The target is a DUF465 domain-containing protein from Rhodobacterales.

Target sequence: MKHSVLDRVASISARVAALNRRKADLEEEIAAEELRPAPDGLRLRQLKARKLRIRDQLARYDGVLRTLKPLAGHAAARRGGLA

Starting minibinder sequence: MSARERMREALRRLGRYAREELAAASDNPALRAFIRVALPFADGRSAEEPEDLLYEVEDALFFLGHVRDERIRREGERLARAAKEAVEAYMRSQ

Predicted starting complex, target first:
């Protein structure tokens, strides 16, 4: 039980970190394309759609982590029993 | 038809099931978490990459395992396992 919850938190946290890096890369790509003399509108639309999907994923994972972290702490408190 | 189309259909079915169970989620945190993860599958607003889709289906299975209502757990797990198999089949076809 406890290890399963902690493993899930670690998995989601690693995905969040990777998504934040990818979001930053997309923001740089969008900015660079917008600065070109003749920006490619199809490419911009695709990049912005990918960024929006990442924002939605991050929001979902934040909610999931908020649900899971108390469970991980609660399970640890039950086992920790030193107090 | 194609592995990609089968994957999308299996994910869509799982997402539509999550949408159907919205009303039942008011007093069950595990069911709410399942719905939060799976609802985007209903309209294709989930992750783009199949590896990420697999992670999200596995998250759905994890939360369904904590749903106390046996009817919801059985049906949700059936659909989520079908989605997992479809995603894995698509990944092998790449």
């Amino acid at each position: 039980m406890k290890h399963s919850v902690l493993d899930r938190v670690a998995s989601i946290s690693a995905r969040v970190a990777a998504l934040n890096r990818r979001k930053a890369d997309l923001e740089e790509e969008i900015a660079a394309e917008e600065l070109r003399p003749a920006p490619d509108g199809l490419r911009l639309r695709q990049l912005k759609a990918r960024k929006l999907r990442i924002r939605d994923q991050l929001a979902r994972y934040d909610g999931v982590l908020r649900t899971l972290k108390p469970l991980a702490g609660h399970a640890a408190a039950r086992r920790g029993g030193l107090a | 038809m194609s592995a990609r189309e089968r994957m999308r259909e299996a994910l869509r079915r799982l997402g539509r099931y999550a949408r159907e169970e919205l009303a039942a989620a008011s007093d069950n945190p595990a069911l709410r978490a399942f719905i939060r993860v799976a609802l985007p599958f209903a309209d294709g607003r989930s992750a783009e990459e199949p590896e990420d889709l697999l992670y999200e289906v596995e998250d759905a299975l994890f939360f369904l395992g904590h749903v106390r209502d046996e009817r919801i757990r059985r049906e949700g797990e059936r659909l989520a396992r079908a989605a997992k198999e479809a995603v894995e089949a698509y990944m092998r076809s790449q």

Every structure and every statement about binding here comes from prediction, and nothing has been measured.

The first candidate changes the binder's glutamate 51 to arginine, and predicted affinity is about the same. This position in helix 3 makes no lasting contact with the target with either charge. The salt bridge from binder Glu48 to target Arg50 drops out at no evident cost. The starting sequence remains the working design.

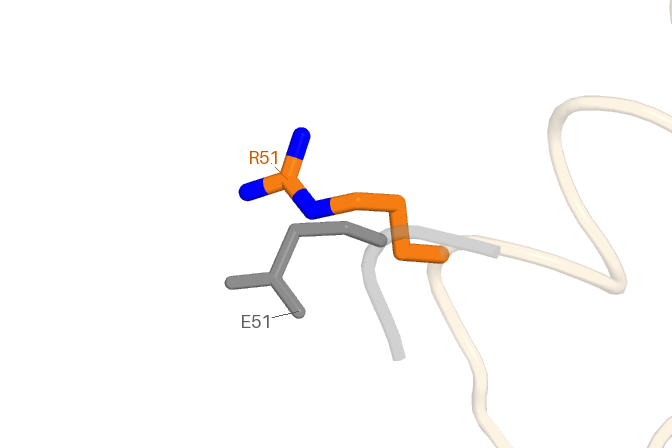
Glutamate 51 to arginine, with the old side chain gray and the new one orange; target residues, blue in these close-ups, are too distant to appear here. Throughout, dashed lines are the polar contacts of just the one model drawn; the discussion ignores those that don't recur across predictions.

The next candidate changes proline 40 to leucine, alanine 47 to proline, glutamate 56 to arginine and histidine 66 to tyrosine. The calculation strongly disfavors it and finds no reliable binding arrangement. In the working design, Pro40 rests against target Arg60, while Glu56 forms a salt bridge with that arginine and hydrogen bonds to target Gln57 and Tyr61. An arginine at 56 could repel the former partner, though the other changes may also contribute.

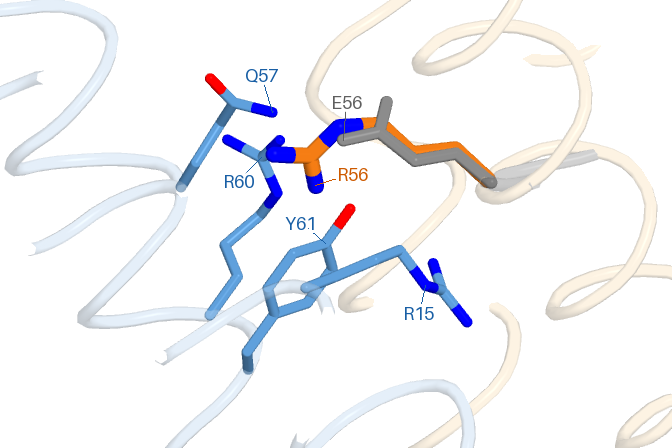
Glutamate 56 to arginine, overlaid on the working design's pose, with target Arg15, Gln57, Arg60 and Tyr61.

Changing valine 37 to aspartate, glutamate 49 to tyrosine, glutamate 56 to leucine and phenylalanine 63 to leucine has a large negative predicted effect. Again the binder cannot be placed reliably. Leucine cannot make the polar contacts of Glu56, and it offers less surface than Phe63 to target Val64 and Leu68. Asp37 would also bring a charge near the nonpolar Val64. Any of these could matter.

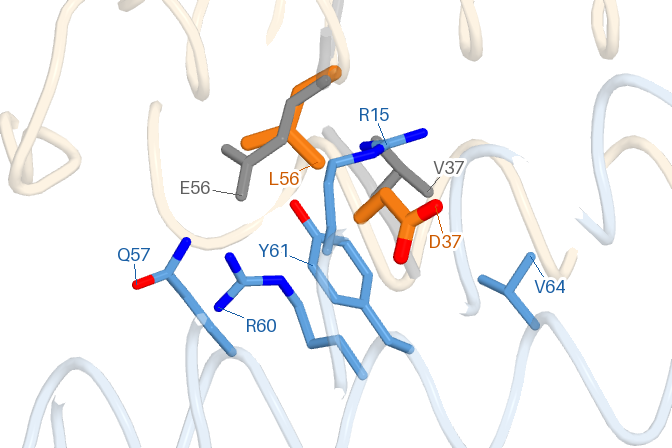
Glutamate 56 to leucine and valine 37 to aspartate, overlaid on the working design's pose, with target Arg60, Tyr61 and Val64.

With histidine 66 changed to asparagine, predicted affinity hardly moves. The histidine only grazes target Met1, and the asparagine has no steady partner, so there seems little to lose here. The change is not kept.

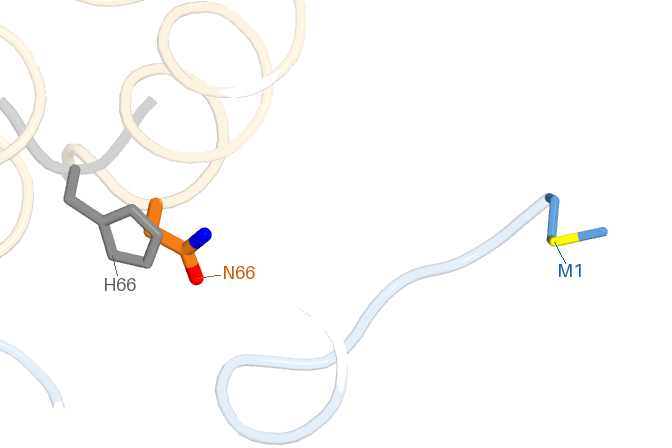
Histidine 66 to asparagine, beside target Met1.

A candidate combining proline 40 to arginine, glutamate 48 to aspartate, tyrosine 55 to aspartate and phenylalanine 62 to glutamate is heavily disfavored by the calculation. No dependable complex emerges. Tyr55 normally lies against target Arg15, and Phe62 covers target Ser4, Val5 and Arg8. Both rings give way to acids, which suggests that negative charge alone may not satisfy this arginine-rich surface. However, Arg40 would also face target Arg60, so the cause is unresolved.

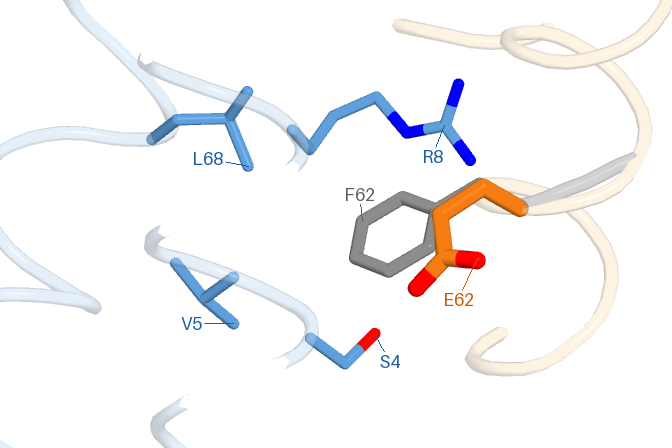
Phenylalanine 62 to glutamate, overlaid on the working design's pose, with target Ser4, Val5, Arg8 and Leu68.

Next come glutamate 48 to tryptophan, glutamate 49 to tyrosine, aspartate 59 to tryptophan and phenylalanine 62 to tyrosine. Their combined predicted effect is roughly neutral. Trp48 lies against target Arg50 and Arg53 in place of the glutamate's salt bridges, Tyr49 meets Arg22, and Tyr62 stays on Arg8. Trp59 gives up the aspartate's salt bridges to target Arg8 and Arg15 but reaches Ile12, Tyr61 and Val64, while binder Asp52 now pairs with Arg15.

Aromatic rings can stack against arginine, so new packing plausibly offsets the lost charge pairs. The working design is unchanged.

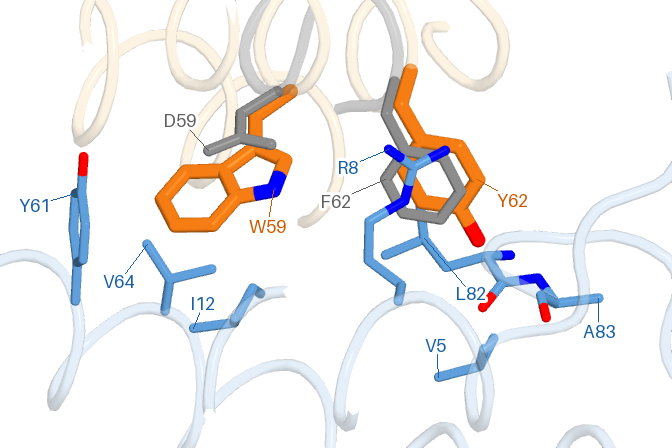
Phenylalanine 62 to tyrosine and aspartate 59 to tryptophan, with target Val5, Arg8, Ile12, Tyr61 and Val64.

When glutamate 48 alone is changed to lysine, predicted affinity is far lower, and the binder has no reliable placement. This loop position faces target Arg50 and Arg53. Since the previous candidate tolerates a neutral ring here, repulsion between positive charges is a likelier explanation than the missing salt bridges alone.

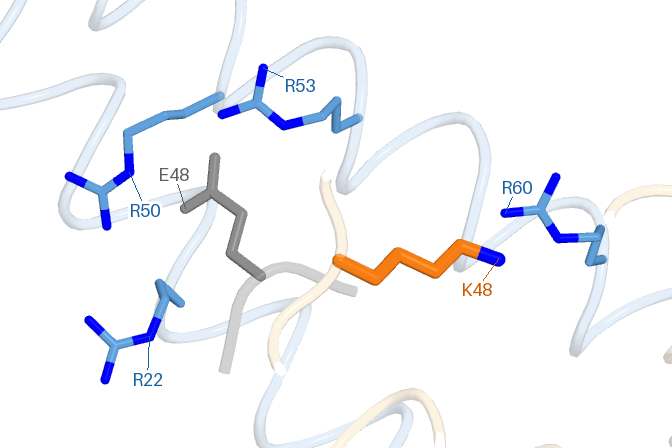
Glutamate 48 to lysine, with target Arg22, Arg50, Arg53 and Arg60.

The following candidate changes proline 29 to alanine, arginine 36 to glutamine, serine 46 to glycine and glutamate 58 to aspartate. It is favored by the calculation. In helix 2, Ala29 touches target Leu71, where the proline had no steady contact. Arg36 lay against target Arg60 and Gly63, whereas Gln36 hydrogen bonds to Thr67 and the Gly63 backbone and sits on Val64.

In the loop, the backbone of Gly46 hydrogen bonds to target Arg53, and that of Arg45 to Arg60. Asp58, like the glutamate before it, only brushes target Arg8. The gain belongs to the set, and all four changes enter the working design.

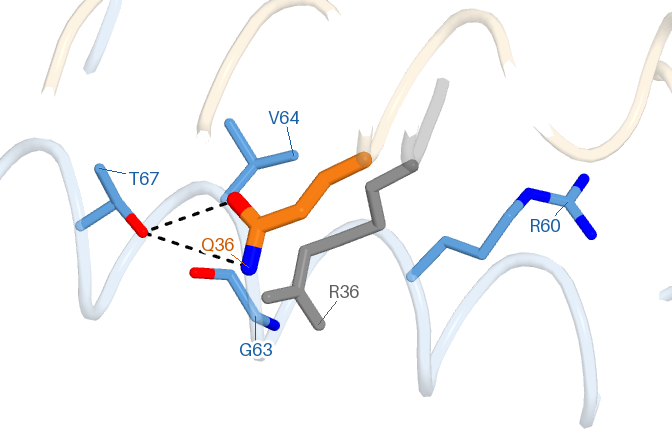
Arginine 36 to glutamine, with target Arg60, Gly63, Val64 and Thr67.

Glutamate 51 to arginine is tried again on this new background, and the calculation shows no real preference. Neither side chain engages the target, so Glu51 stays.

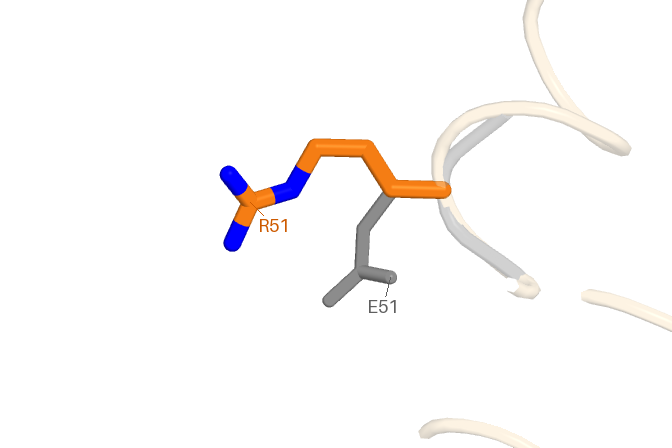
Glutamate 51 to arginine, with no target residue near enough to draw.

Changing alanine 3 to proline leaves predicted affinity essentially level. The position has no steady target contact in either form, and it lies at the start of helix 1, where proline is generally easier to accommodate than in mid-helix. The change is set aside.

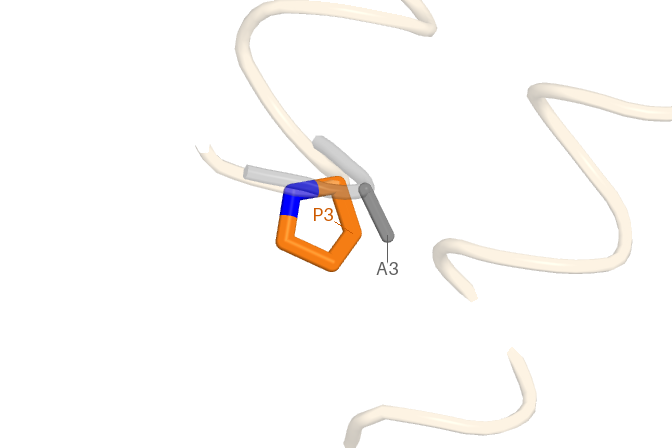
Alanine 3 to proline, with no target residue in range.

For glutamine 36 to asparagine, arginine 45 to tryptophan, tyrosine 55 to aspartate and phenylalanine 62 to tyrosine, the predicted effect is strongly negative. The shorter Asn36 loses the hydrogen bonds to target Gly63 and Thr67. Trp45 leans on target Arg53 but lacks the arginine's salt bridge to target Asp56 and its backbone bond to Arg60. Asp55 scarcely reaches target Arg15.

Tyr62 remains well engaged, touching target His3, Val5 and Arg8 and hydrogen bonding to the Val5 backbone. The other three changes are therefore the likelier sources of the loss.

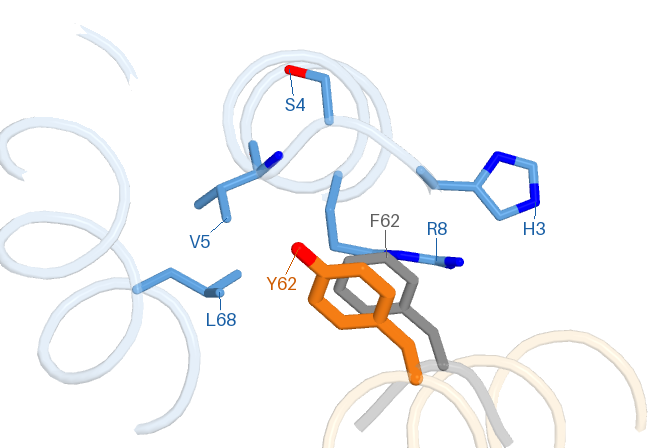
Phenylalanine 62 to tyrosine, with target His3, Ser4, Val5, Arg8 and Leu68.

A single change of aspartate 59 to glutamate gives a much lower predicted affinity, with no trustworthy arrangement of the complex. Asp59 bridges target Arg8 and Arg15, and glutamate keeps its charge while adding a methylene group. The longer side chain may misplace the carboxylate. Simple crowding is a poor explanation, because an earlier candidate accommodates tryptophan here through different, largely nonpolar contacts.

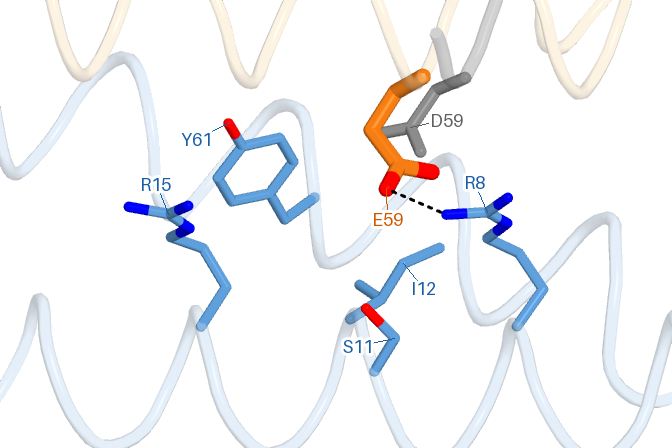
Aspartate 59 to glutamate, with target Arg8, Ser11, Ile12, Arg15 and Tyr61.

The calculation also weighs arginine 45 to glutamine, tyrosine 55 to asparagine, phenylalanine 62 to leucine and histidine 66 to leucine, and disfavors the set by a wide margin. The binder's position becomes uncertain. The candidate removes the rings that lie on target Arg15 and Arg8, along with the charge that pairs with target Asp56. These losses probably matter more than the peripheral position 66, though none is isolated.

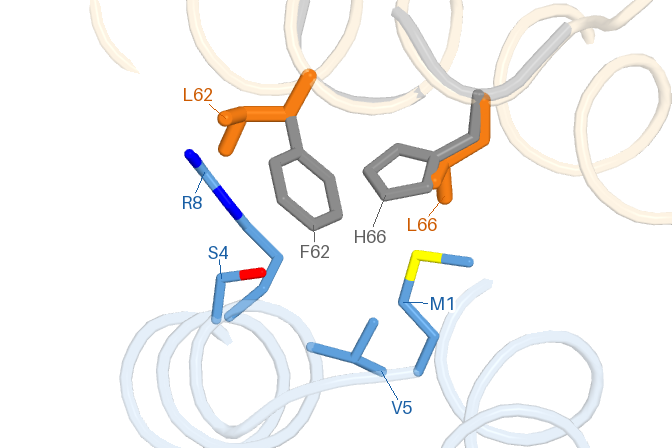
Phenylalanine 62 to leucine and histidine 66 to leucine, overlaid on the working design's pose, with target Met1, Ser4, Val5 and Arg8.

Another candidate changes arginine 45 to lysine, tyrosine 55 to arginine, glutamate 56 to arginine and phenylalanine 63 to arginine. Predicted affinity falls sharply, and no convincing complex forms. The new arginines replace residues that contact target Arg15, Arg60 and Arg8, respectively, so repulsion is a reasonable inference. Position 63 also loses the ring that covers target Val64 and Leu68.

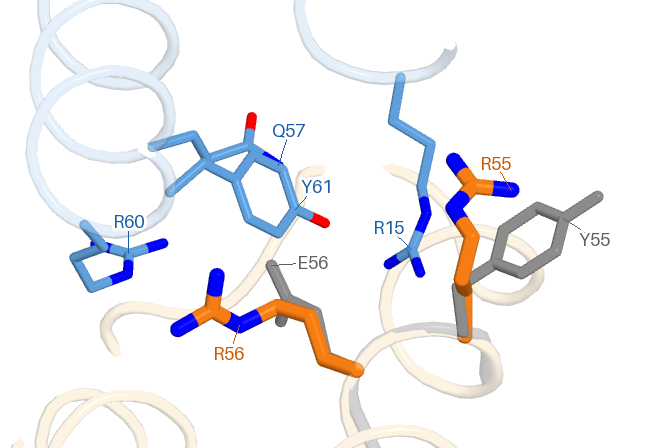
Tyrosine 55 to arginine and glutamate 56 to arginine, overlaid on the working design's pose, with target Arg15, Gln57, Arg60 and Tyr61.

Changing glutamate 21 to asparagine has a positive predicted effect. Neither residue at this helix 1 position makes a steady contact with the target, so the contacts do not explain the gain. Asn21 joins the working design.

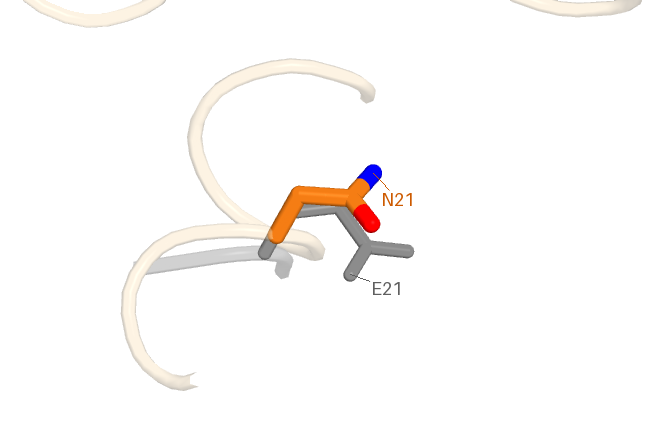
Glutamate 21 to asparagine, with no target residue close enough to show.

With glutamate 56 changed to glutamine, predicted affinity is lower. The glutamate forms a salt bridge with target Arg60 and both hydrogen bonds to and lies against Tyr61, whereas the glutamine only skims Tyr61. Binder Arg45 now sits close to the like-charged Arg60, and contacts with target Val64 and Ile12 slip away. The two side chains are similar in size, which points to the charge as what matters. Glu56 is retained.

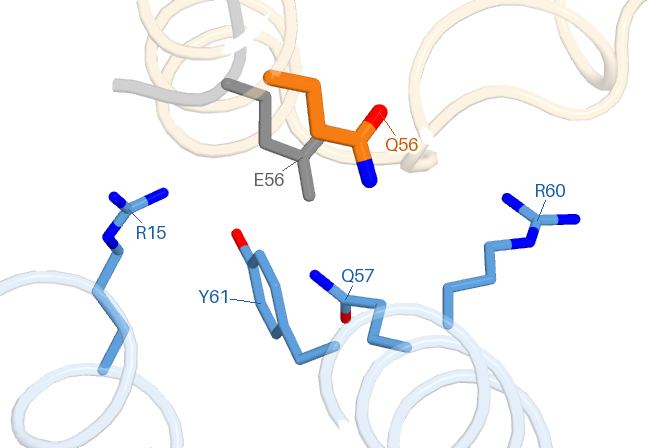
Glutamate 56 to glutamine, with target Arg15, Gln57, Arg60 and Tyr61.

Alanine 30 to phenylalanine is favored by the calculation. The alanine in helix 2 hardly reaches target Met1, but the phenylalanine settles against target Val5 and Leu71. A large nonpolar ring suits these side chains and probably helps by burying more hydrophobic surface. Phe30 is carried into the working design.

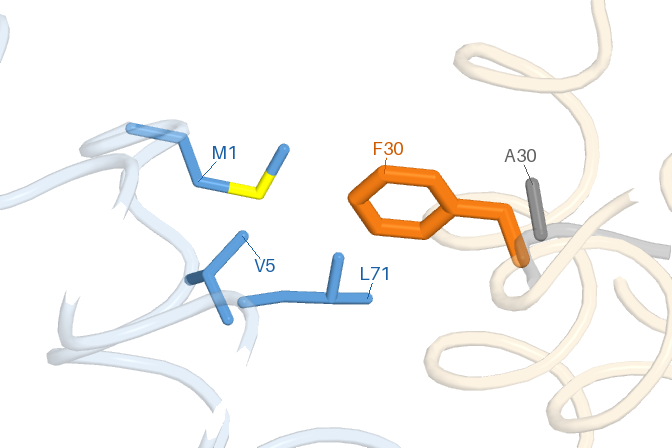
Alanine 30 to phenylalanine, with target Met1, Val5 and Leu71.

Together, valine 37 to tryptophan, proline 40 to aspartate, glycine 46 to glutamine and aspartate 59 to glutamine have a large negative predicted effect. The calculation cannot settle on how the binder sits. Gln59 cannot form the aspartate's salt bridges to target Arg8 and Arg15, and it has no large ring to compensate. Trp37 may crowd target Val64, and Asp40 removes the proline that rests on Arg60. Their separate effects are unknown.

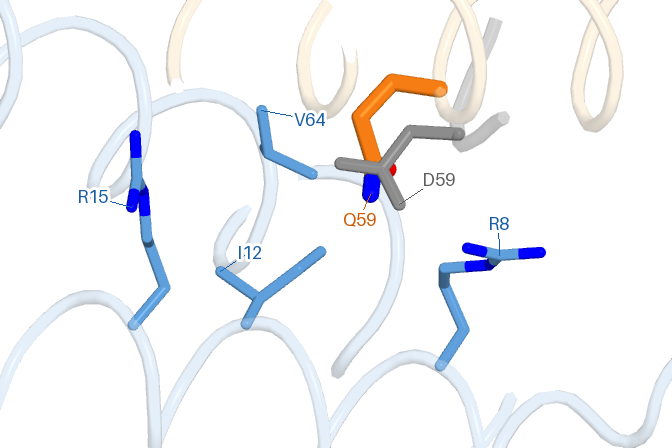
Aspartate 59 to glutamine, with target Arg8, Ile12, Arg15 and Val64.

Changing glutamine 36 back to arginine lowers predicted affinity. The arginine still hydrogen bonds to target Thr67 and touches Gly63 and Val64, but the bond to the Gly63 backbone is gone. Binder Val37 also loses contact with Val64, although Phe30 gains one with Leu68. This isolates a preference for glutamine over arginine, plausibly because the amide fits the site better, and Gln36 stays.

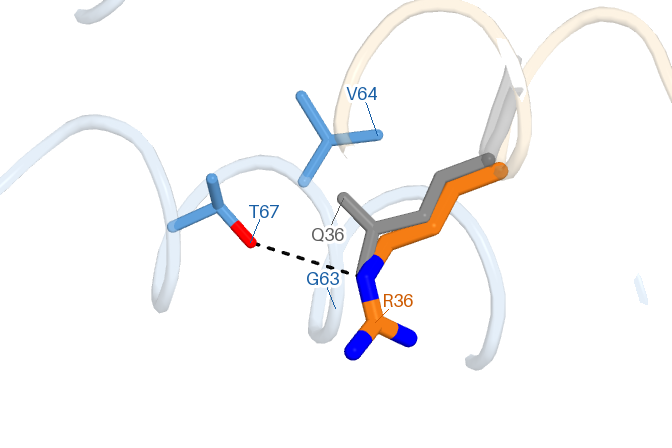
Glutamine 36 to arginine, with target Gly63, Val64 and Thr67.

The best design overall carries Asn21, Ala29, Phe30, Gln36, Gly46 and Asp58. Its predicted affinity is far higher than that of the starting design, and its interface is modelled with confidence.

Final sequence: MSARERMREALRRLGRYARENLAAASDNAFLRAFIQVALPFADGRGAEEPEDLLYEVDDALFFLGHVRDERIRREGERLARAAKEAVEAYMRSQ

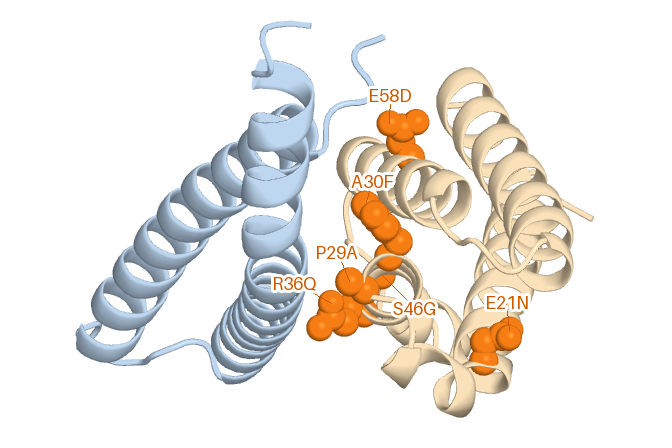
The whole final complex, with the target pale blue, the binder pale orange and the side chains that differ from the start as orange spheres.

The predictions favor a binder that meets this target's arginines with well-placed acids and aromatic rings. In the final model, binder Asp59 pairs with target Arg8 and Arg15, Asp58 with Arg8, Asp52 with Arg22, and Glu48 with Arg50 and Arg53. Glu56 hydrogen bonds to target Tyr61 and is preferred to glutamine. Binder Tyr55 lies on Arg15, while Pro40 and the backbone of Arg45 hold Arg60. Tryptophans at 48 and 59 are tolerated in one combination, without a net gain.

The target's nonpolar patch of Val5, Val64, Leu68 and Leu71 calls for hydrophobic side chains, supplied by binder Phe30, Phe62 and Phe63 with help from Ala29 and Val37. Beside that patch, the predictions favor glutamine at 36, which reaches target Thr67 and the Gly63 backbone. Positions 3, 51 and 66 appear indifferent to the single changes tried, and Asn21 is favored for reasons the contacts do not reveal.

The calculations argue against positive charge facing the target's arginines, most clearly at binder position 48, and against lengthening Asp59 to glutamate. Every candidate that removes the ring at 55, 62 or 63 is also strongly disfavored, although those changes always come with others.